# Side chains at the interface of a minibinder and a HicB-like antitoxin

The binder covers an exposed β-strand edge and a neighbouring helix on its target, the HicB-like antitoxin of toxin-antitoxin system domain-containing protein from Paenibacillus. This surface combines backbone groups available for hydrogen bonding with hydrophobic, polar and acidic side chains.

Target sequence: MLAAPLNTTNFLKGMMIMTALKLQILFEEDKAEGNVSAYIPVFRLGVLGDTLEEARANAIDLVQAELEIAKQQGRAIPKDTAIIETICFDDVVAQK

Starting minibinder, 90 residues: DLLASSKQVGDFLFEIWVLYDDDGKISYIIVYFINLKTPIRLAIAPRNFYKDASGKRVMEKWNAKFKIKDEKVKKAAYEMIKEADRISHQ

Folding the sequences together gives this model.
């Protein structure tokens, strides 16, 4: 077993992590639905929460599960190649 | 092994994955909701099993909020969540 407990933020320490895993998670508030989405590009995987804190906790837990799945299937952890950029568009027309 | 159940409805696929600890007990269950046209997955019903500070085995669960307009797909989502709950209590 090596599933990540949701109530502990130190699950990775129990896994004897020698090299820190860094990956990007995109959080987006959905005001229309009243929730927050977390998207994990390296796994092409989304998860929702009622708040940013809940969505973050859910995403961390889901990443730990994905790592265990990859381990049990003998697959390498894919490298996170996502790039996030801010691009300015000066002459945007007003909303409709 | 890890894939316990799957169900496809149109362009959508639901999968239940179950992880086991060294004692053979369930440590994690995930229901994935997958759009086959845009290979993006949404975890909709994770169940995490762990020992609390006192050593008691507990289960933590949550259901993602989602909106599905197609009634057949929506029904399938709830059926898969119900199945995950059934597995979690075995």
């Amino acid at each position: 077993m090596l599933a990540a407990p949701l109530n502990t933020t130190n699950f990775l320490k129990g896994m004897m992590i020698m090299t820190a895993l860094k990956l990007q998670i995109l959080f987006e508030e959905d005001k229309a639905e009243g929730n927050v989405s977390a998207y994990i590009p390296v796994f092409r995987l989304g998860v929702l929460g009622d708040t940013l804190e809940e969505a973050r906790a859910n995403a961390i837990d889901l990443v730990q599960a994905e790592l265990e799945i990859a381990k049990q299937q003998g697959r390498a952890i894919p490298k996170d190649t996502a790039i996030i950029e801010t691009i300015c568009f000066d002459d945007v027309v007003a909303q409709k | 092994d890890l894939l316990a159940s799957s169900k496809q409805v149109g362009d959508f696929l639901f999968e239940i994955w179950v992880l086991y600890d060294d004692d053979g007990k369930i440590s994690y269950i995930i229901v994935y909701f997958i759009n086959l046209k845009t290979p993006i997955r949404l975890a909709i019903a994770p169940r995490n099993f762990y020992k609390d500070a006192s050593g008691k085995r507990v289960m933590e669960k949550w259901n993602a909020k989602f909106k599905i307009k197609d009634e057949k797909v929506k029904k399938a989502a709830y059926e898969m969540i119900k199945e995950a709950d059934r597995i979690s209590h075995q």

The structures are computed rather than measured, so every effect on binding drawn from them is a prediction too.

In the starting design, binder strand 4 pairs with the target strand at Arg44 and Gly46, while binder strands 2 and 3 lie against the target helix from Asp61 to Gln73. Each step changes the best design so far. All substitutions are in the binder, and residues below are the binder's unless assigned to the target.

## The binder's sheet and its margins

Problem 1. What does L3I + S27A do, in the N-terminal loop and strand 3?

Solution. Computed binding is about the same, and the starting design stays. Neither leucine nor isoleucine at position 3 holds a lasting contact, and Ala27 only grazes target Phe11, where Ser27 has no regular partner. The binder shifts, bringing Lys65 to target Leu48 and Glu54 and taking Arg41 off target Leu45, with no net benefit.

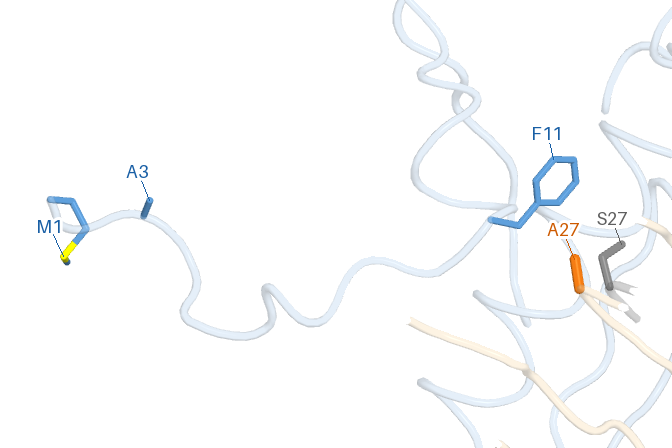
S27A near target Met1, Ala3 and Phe11, with the old side chain gray, the new one orange and target residues blue. Only one of the repeated predictions is pictured each time, with dashes for its possible hydrogen bonds; the discussion ignores those that don't recur across predictions.

Problem 2. How does P46K, on strand 4, affect the complex?

Solution. It is predicted to stabilize the complex greatly and is carried forward. Pro46 has no steady partner, whereas Lys46 forms a salt bridge with target Asp61, hydrogen-bonds to target Asn58 and lies against target Leu62. Lysine probably suits this spot because its hydrocarbon stem covers nonpolar surface while its charged tip reaches polar groups. The binder also repositions: Asn63 gains a hydrogen bond to target Glu54, and Leu42 and Trp62 leave target Val47.

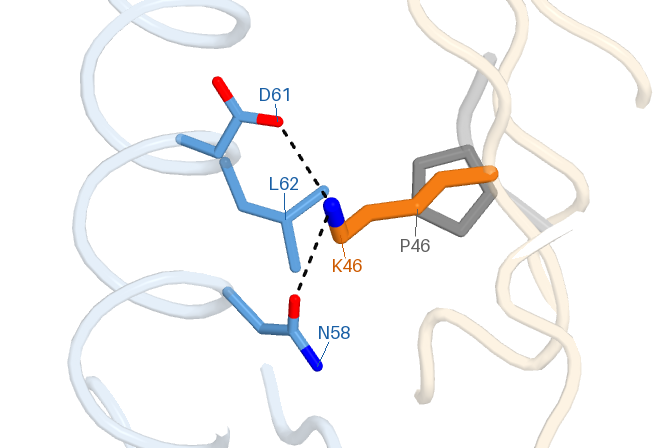
P46K with target Asn58, Asp61 and Leu62.

Problem 3. What follows from Y20R, on strand 2?

Solution. Predicted affinity is higher, so Arg20 is kept. Both side chains merely brush target Gln72, so direct contacts do not explain the gain. Elsewhere, Leu2 picks up target Gln73 and Ile40 meets target Tyr39. A positive charge may complement the acidic target helix from a distance.

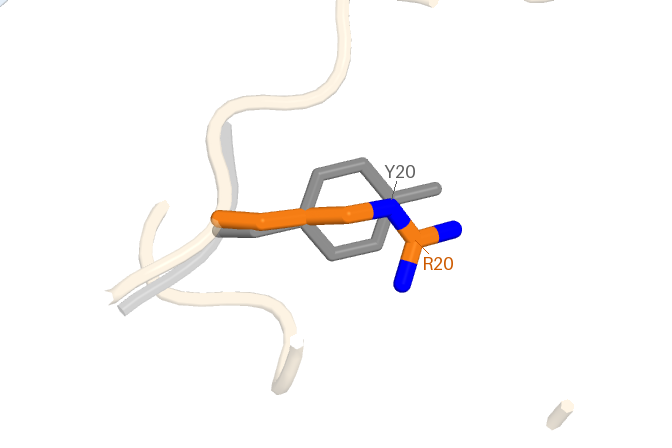
Y20R, with no target residue close enough to draw.

Problem 4. Does N63V, on strand 6, change computed binding?

Solution. It stays roughly level, and valine is not adopted. Asn63 hydrogen-bonds to target Glu54 and Asn58, while nonpolar Val63 only skims the latter. Lys46 also loses its hydrogen bond to target Asn58. Such bonds may be worth little on balance, since water can satisfy the same groups.

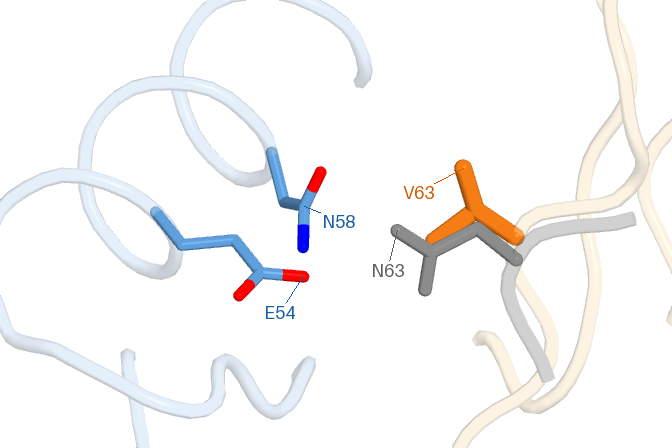
N63V beside target Glu54 and Asn58.

## Along the paired strands and the helix

Problem 5. How does strand 4 take P39G + A43I?

Solution. The pair is predicted to destabilize the complex severely and is dropped. Gly39 loses most of proline's contact with target Arg44. Ile43 keeps alanine's backbone hydrogen bond to target Gly46 and its contacts with target Val47 and Leu62, and adds target Leu45. A branched side chain may crowd the junction of strand and helix, although this step alone cannot separate the substitutions.

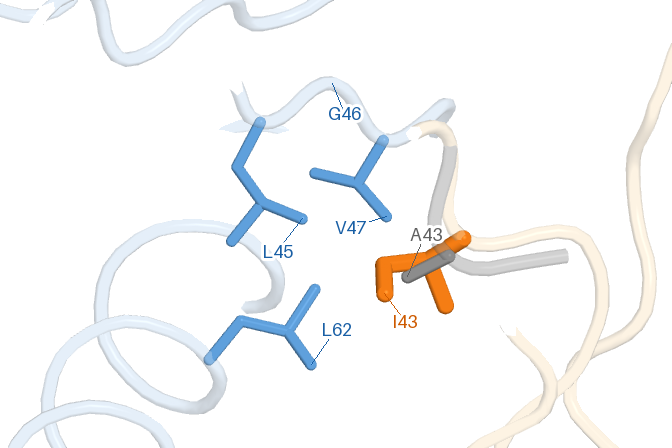
A43I among target Leu45, Gly46, Val47 and Leu62.

Problem 6. What happens with R20L, on strand 2?

Solution. Computed binding goes down, and Arg20 stays. Leucine, like arginine, scarcely reaches target Gln72, while Pro39 and Ile40 lose their contacts with target Arg44 and Tyr39, respectively. Arginine outperforms both tyrosine and leucine, suggesting a preference for charge or polarity that local contacts leave unexplained.

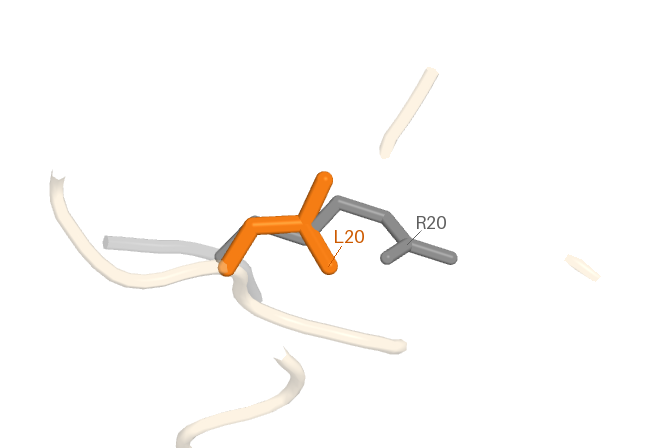
R20L, with no target residue within drawing distance.

Problem 7. What is the effect of R41W, on strand 4?

Solution. Predicted affinity is lower, so arginine remains. Arg41 forms a salt bridge with target Glu66 and a hydrogen bond to the backbone of target Phe43. Trp41 loses both, retaining only the backbone pairing with target Arg44 and Gly46. An aromatic ring apparently cannot replace a charged group that links the target's strand edge and helix.

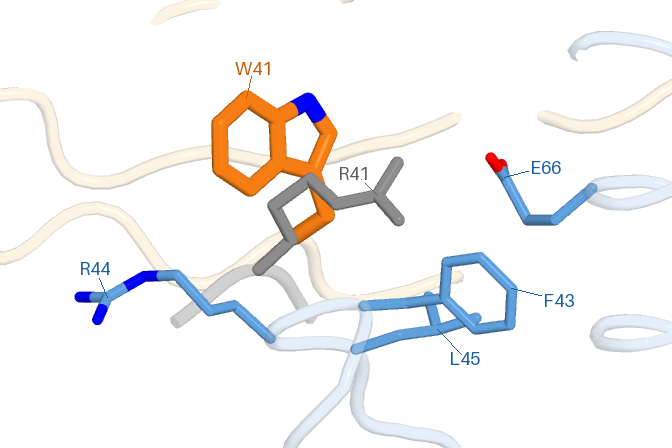
R41W with target Phe43, Arg44, Leu45 and Glu66.

Problem 8. How does D22S + Y28W fare, in a loop and strand 3?

Solution. The complex is predicted to be about as stable as before, and neither substitution is kept. Position 22 has no lasting partner in either form. Tyr28 rests on target Ala65, whereas Trp28 rests on target Asp61, so the larger ring seems to trade one patch of helix for another.

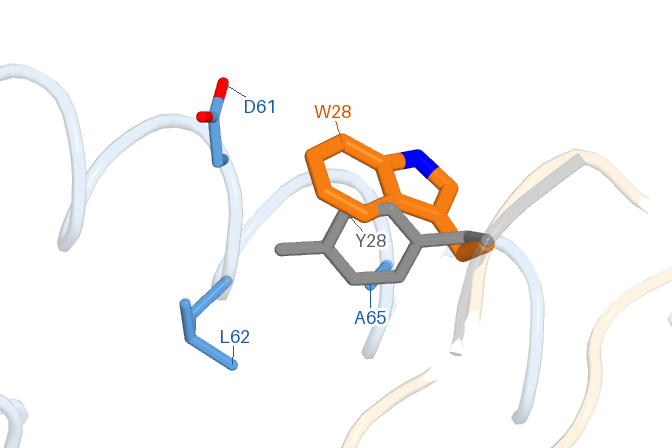
Y28W alongside target Asp61, Leu62 and Ala65.

Problem 9. What does D22H + R41E do, in that loop and strand 4?

Solution. Computed binding goes down sharply, and the pair is discarded. His22, like Asp22, stays clear of the target. Glu41 preserves the backbone pairing but loses arginine's bonds to target Phe43 and Glu66. Placing a negative charge near that glutamate is the likeliest cause, though a contribution from His22 cannot be excluded.

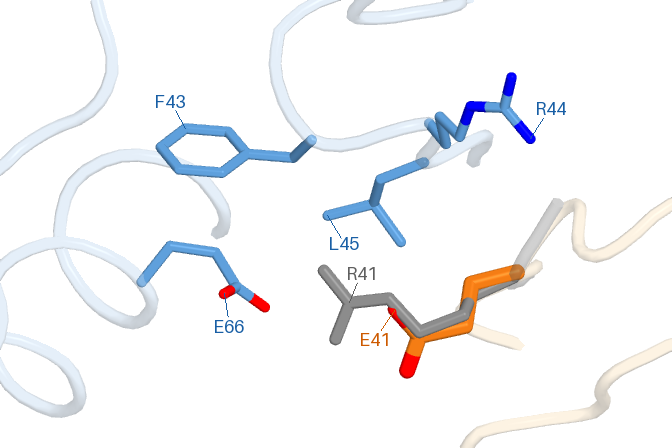
R41E with target Phe43, Arg44, Leu45 and Glu66.

## The outer loops and the hydrophobic centre

Problem 10. What comes of P39G + K67N, in strand 4 and a loop?

Solution. Together they are predicted to stabilize the complex, and both enter the best design so far. Gly39 largely lets go of target Arg44, but neighbouring Thr38 gains a backbone hydrogen bond to it, perhaps because glycine frees the chain to adjust. Asn67 exchanges lysine's salt bridge with target Asp30 for a hydrogen bond to target Asn35, still touching target Glu33. Lys69 gains a salt bridge with that glutamate, while Lys65 loses its bridge to target Asp50. This step alone gives neither substitution the credit.

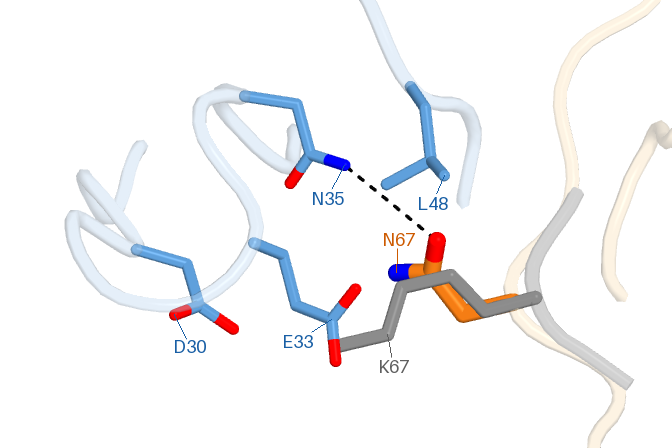
K67N near target Asp30, Glu33, Asn35 and Leu48.

Problem 11. How does the complex respond to I30S, on strand 3?

Solution. Serine is predicted to destabilize it, so Ile30 stays. Isoleucine sits against target Leu62, which the small, polar serine does not reach. Tyr32 takes up contact with that leucine, but Tyr28 loses its hold on target Asp61. Ile30 probably supplies both hydrophobic cover and support for its neighbours.

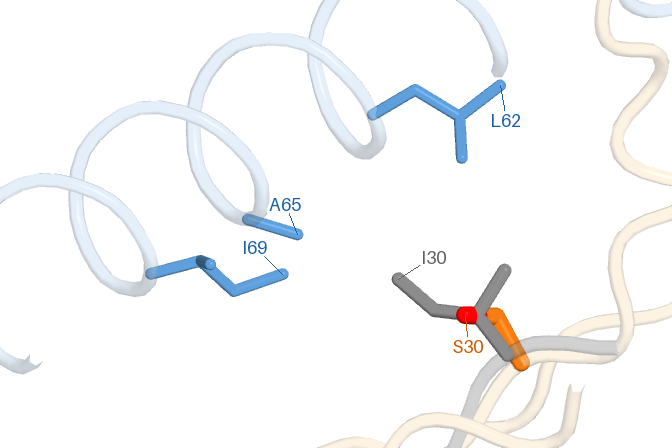
I30S opposite target Leu62, Ala65 and Ile69.

Problem 12. What is the result of A43K, on strand 4?

Solution. Predicted affinity is far lower, and alanine is retained. Ala43 pairs with the backbone of target Gly46 and tucks against target Leu62. With lysine, the binder cannot be placed reliably, so no new contacts can be described. Together with step 5, this suggests a tight site with little room for bulk or charge.

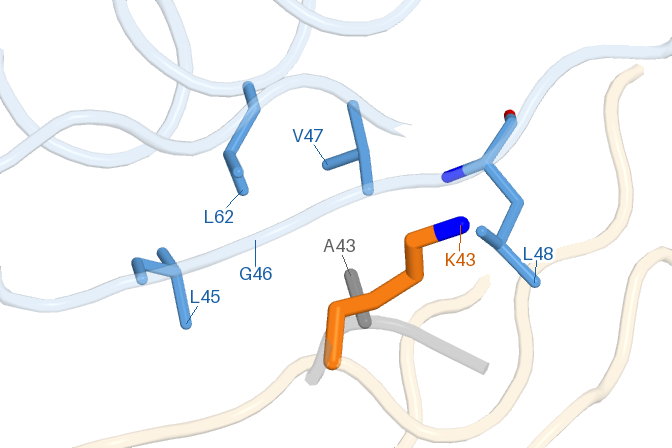
A43K with target Leu45, Gly46, Val47, Leu48 and Leu62.

Problem 13. Does L2V, in the N-terminal loop, make a difference?

Solution. Computed binding goes down, leaving Leu2 in place. Leucine lies against target Gln72 and Gln73, whereas valine makes only glancing contact with the former. Both are hydrophobic, so the difference probably lies in reach.

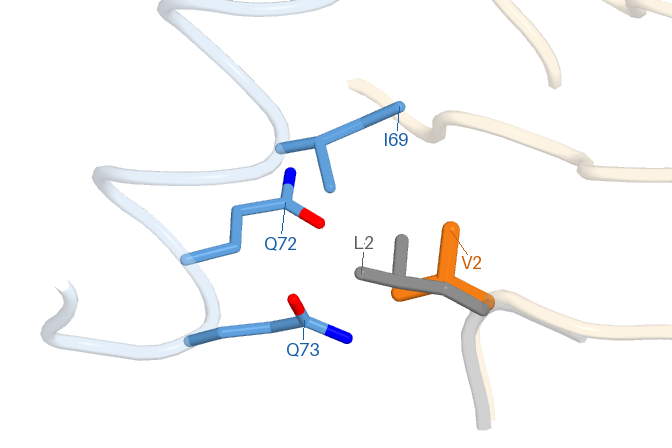
L2V near target Ile69, Gln72 and Gln73.

Problem 14. What happens when N67K returns lysine to its loop?

Solution. Predicted affinity is essentially unchanged, and the best design so far keeps Asn67. Lysine gives up the hydrogen bond to target Asn35 and recovers the salt bridge with target Asp30. The salt-bridge changes at Lys65 and Lys69 also reverse. Because this variant retains Gly39, it points to P39G as the main source of the gain in step 10.

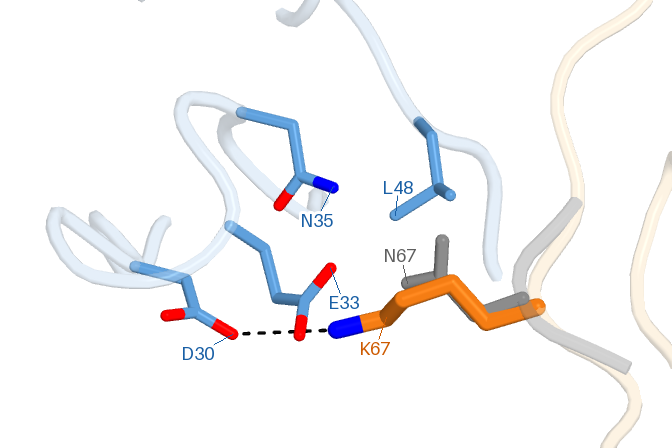
N67K near target Asp30, Glu33, Asn35 and Leu48.

## The face of the target helix

Problem 15. How does W17L + I30Y fare, on strands 2 and 3?

Solution. The pair is predicted to destabilize the complex greatly and is set aside. Trp17 covers target Ile69 and Gln73, while Leu17 hardly reaches the isoleucine. Tyr30 keeps the contact with target Leu62 and adds target Ala65. Nearby, Leu2 moves from target Gln72 and Gln73 to target Ile69, and Tyr28 loses its hydrogen bond to target Asp61. Lost aromatic cover, crowding at position 30, or both could be responsible.

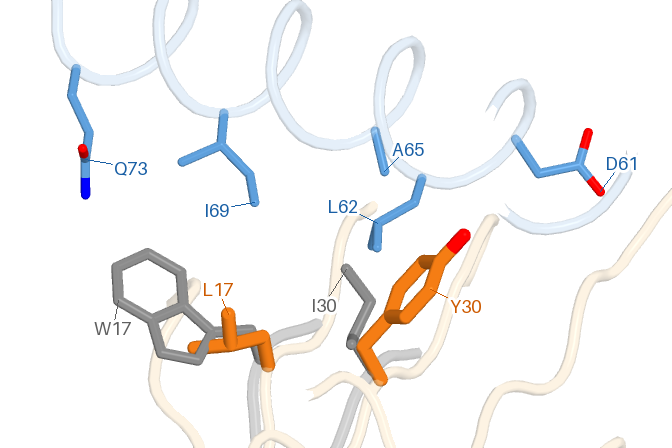
W17L + I30Y along target Asp61, Leu62, Ala65, Ile69 and Gln73.

Problem 16. What does N63D do on strand 6?

Solution. Computed binding holds about steady, and Asn63 stays. Aspartate keeps the hydrogen bond to target Asn58 but replaces the one to target Glu54 with a close approach of like charges. Asn48 also loses its bond to target Asp61. With valine and aspartate both tolerated, position 63 appears permissive, perhaps because it is open to water.

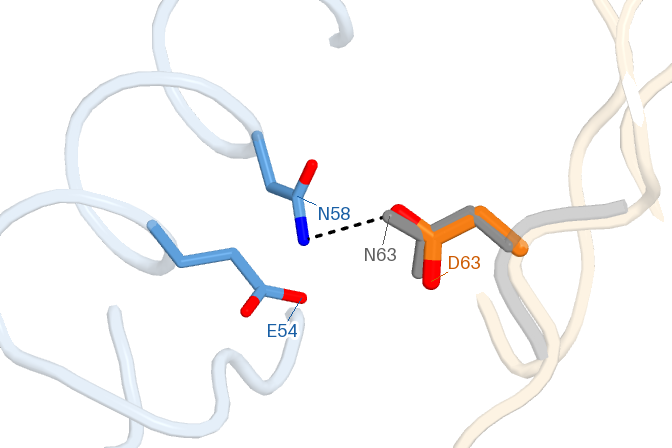
N63D beside target Glu54 and Asn58.

Problem 17. What is the effect of Y32R + R41A, on strands 3 and 4?

Solution. Predicted affinity is lower, and neither is adopted. Tyr32 leans on target Leu45 and hydrogen-bonds to target Glu66, but Arg32 only brushes them. Ala41 keeps the backbone pairing while losing the bonds to target Phe43 and Glu66. Tyr28 and Ile30 also lose contacts with the helix. The cost cannot be divided between the substitutions, but an arginine at position 32 does not recreate the salt bridge made from position 41.

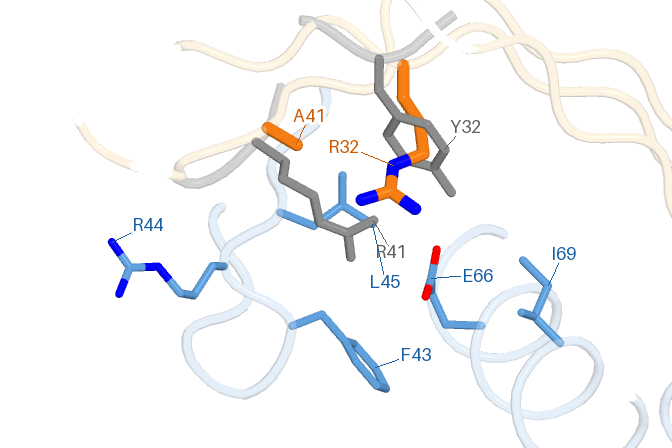
Y32R + R41A with target Phe43, Arg44, Leu45, Glu66 and Ile69.

## The whole interface

The best design overall carries Y20R + P39G + P46K + K67N. Its predicted affinity is far higher than that of the start, and its interface is modelled with confidence.

Final sequence: DLLASSKQVGDFLFEIWVLRDDDGKISYIIVYFINLKTGIRLAIAKRNFYKDASGKRVMEKWNAKFNIKDEKVKKAAYEMIKEADRISHQ

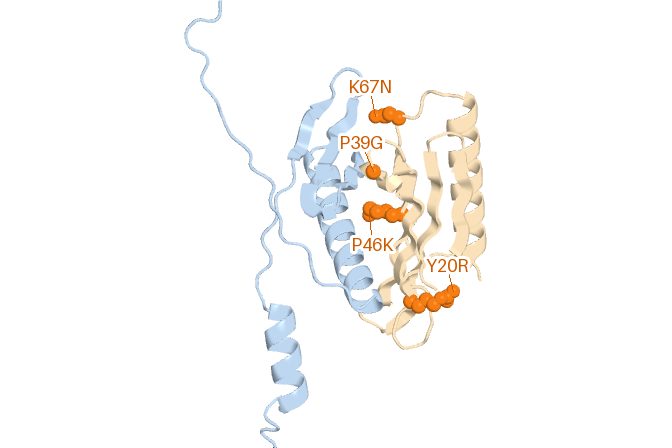
The whole final complex, with the target pale blue, the binder pale orange and side chains that differ from the start as orange spheres.

The predictions favor a binder strand that pairs with target Arg44 and Gly46 and presents long, positive side chains to the acidic helix: Arg41 to target Glu66, and Lys46 to target Asp61. Between them they favor a small alanine at position 43, with a flexible glycine earlier at 39.

Along the helix, they favor hydrophobic side chains with enough reach, namely Ile30 on target Leu62 and Leu2 on target Gln72 and Gln73. Aromatic Trp17 and Tyr32 also look worth preserving, although each is changed only alongside another residue. Arginine is preferred at position 20 despite minimal contact, while positions 63 and 67 accept the alternatives tried.

The predictions argue against enlarging position 43, removing or reversing the charge at 41, and shortening the side chains at 2 and 30.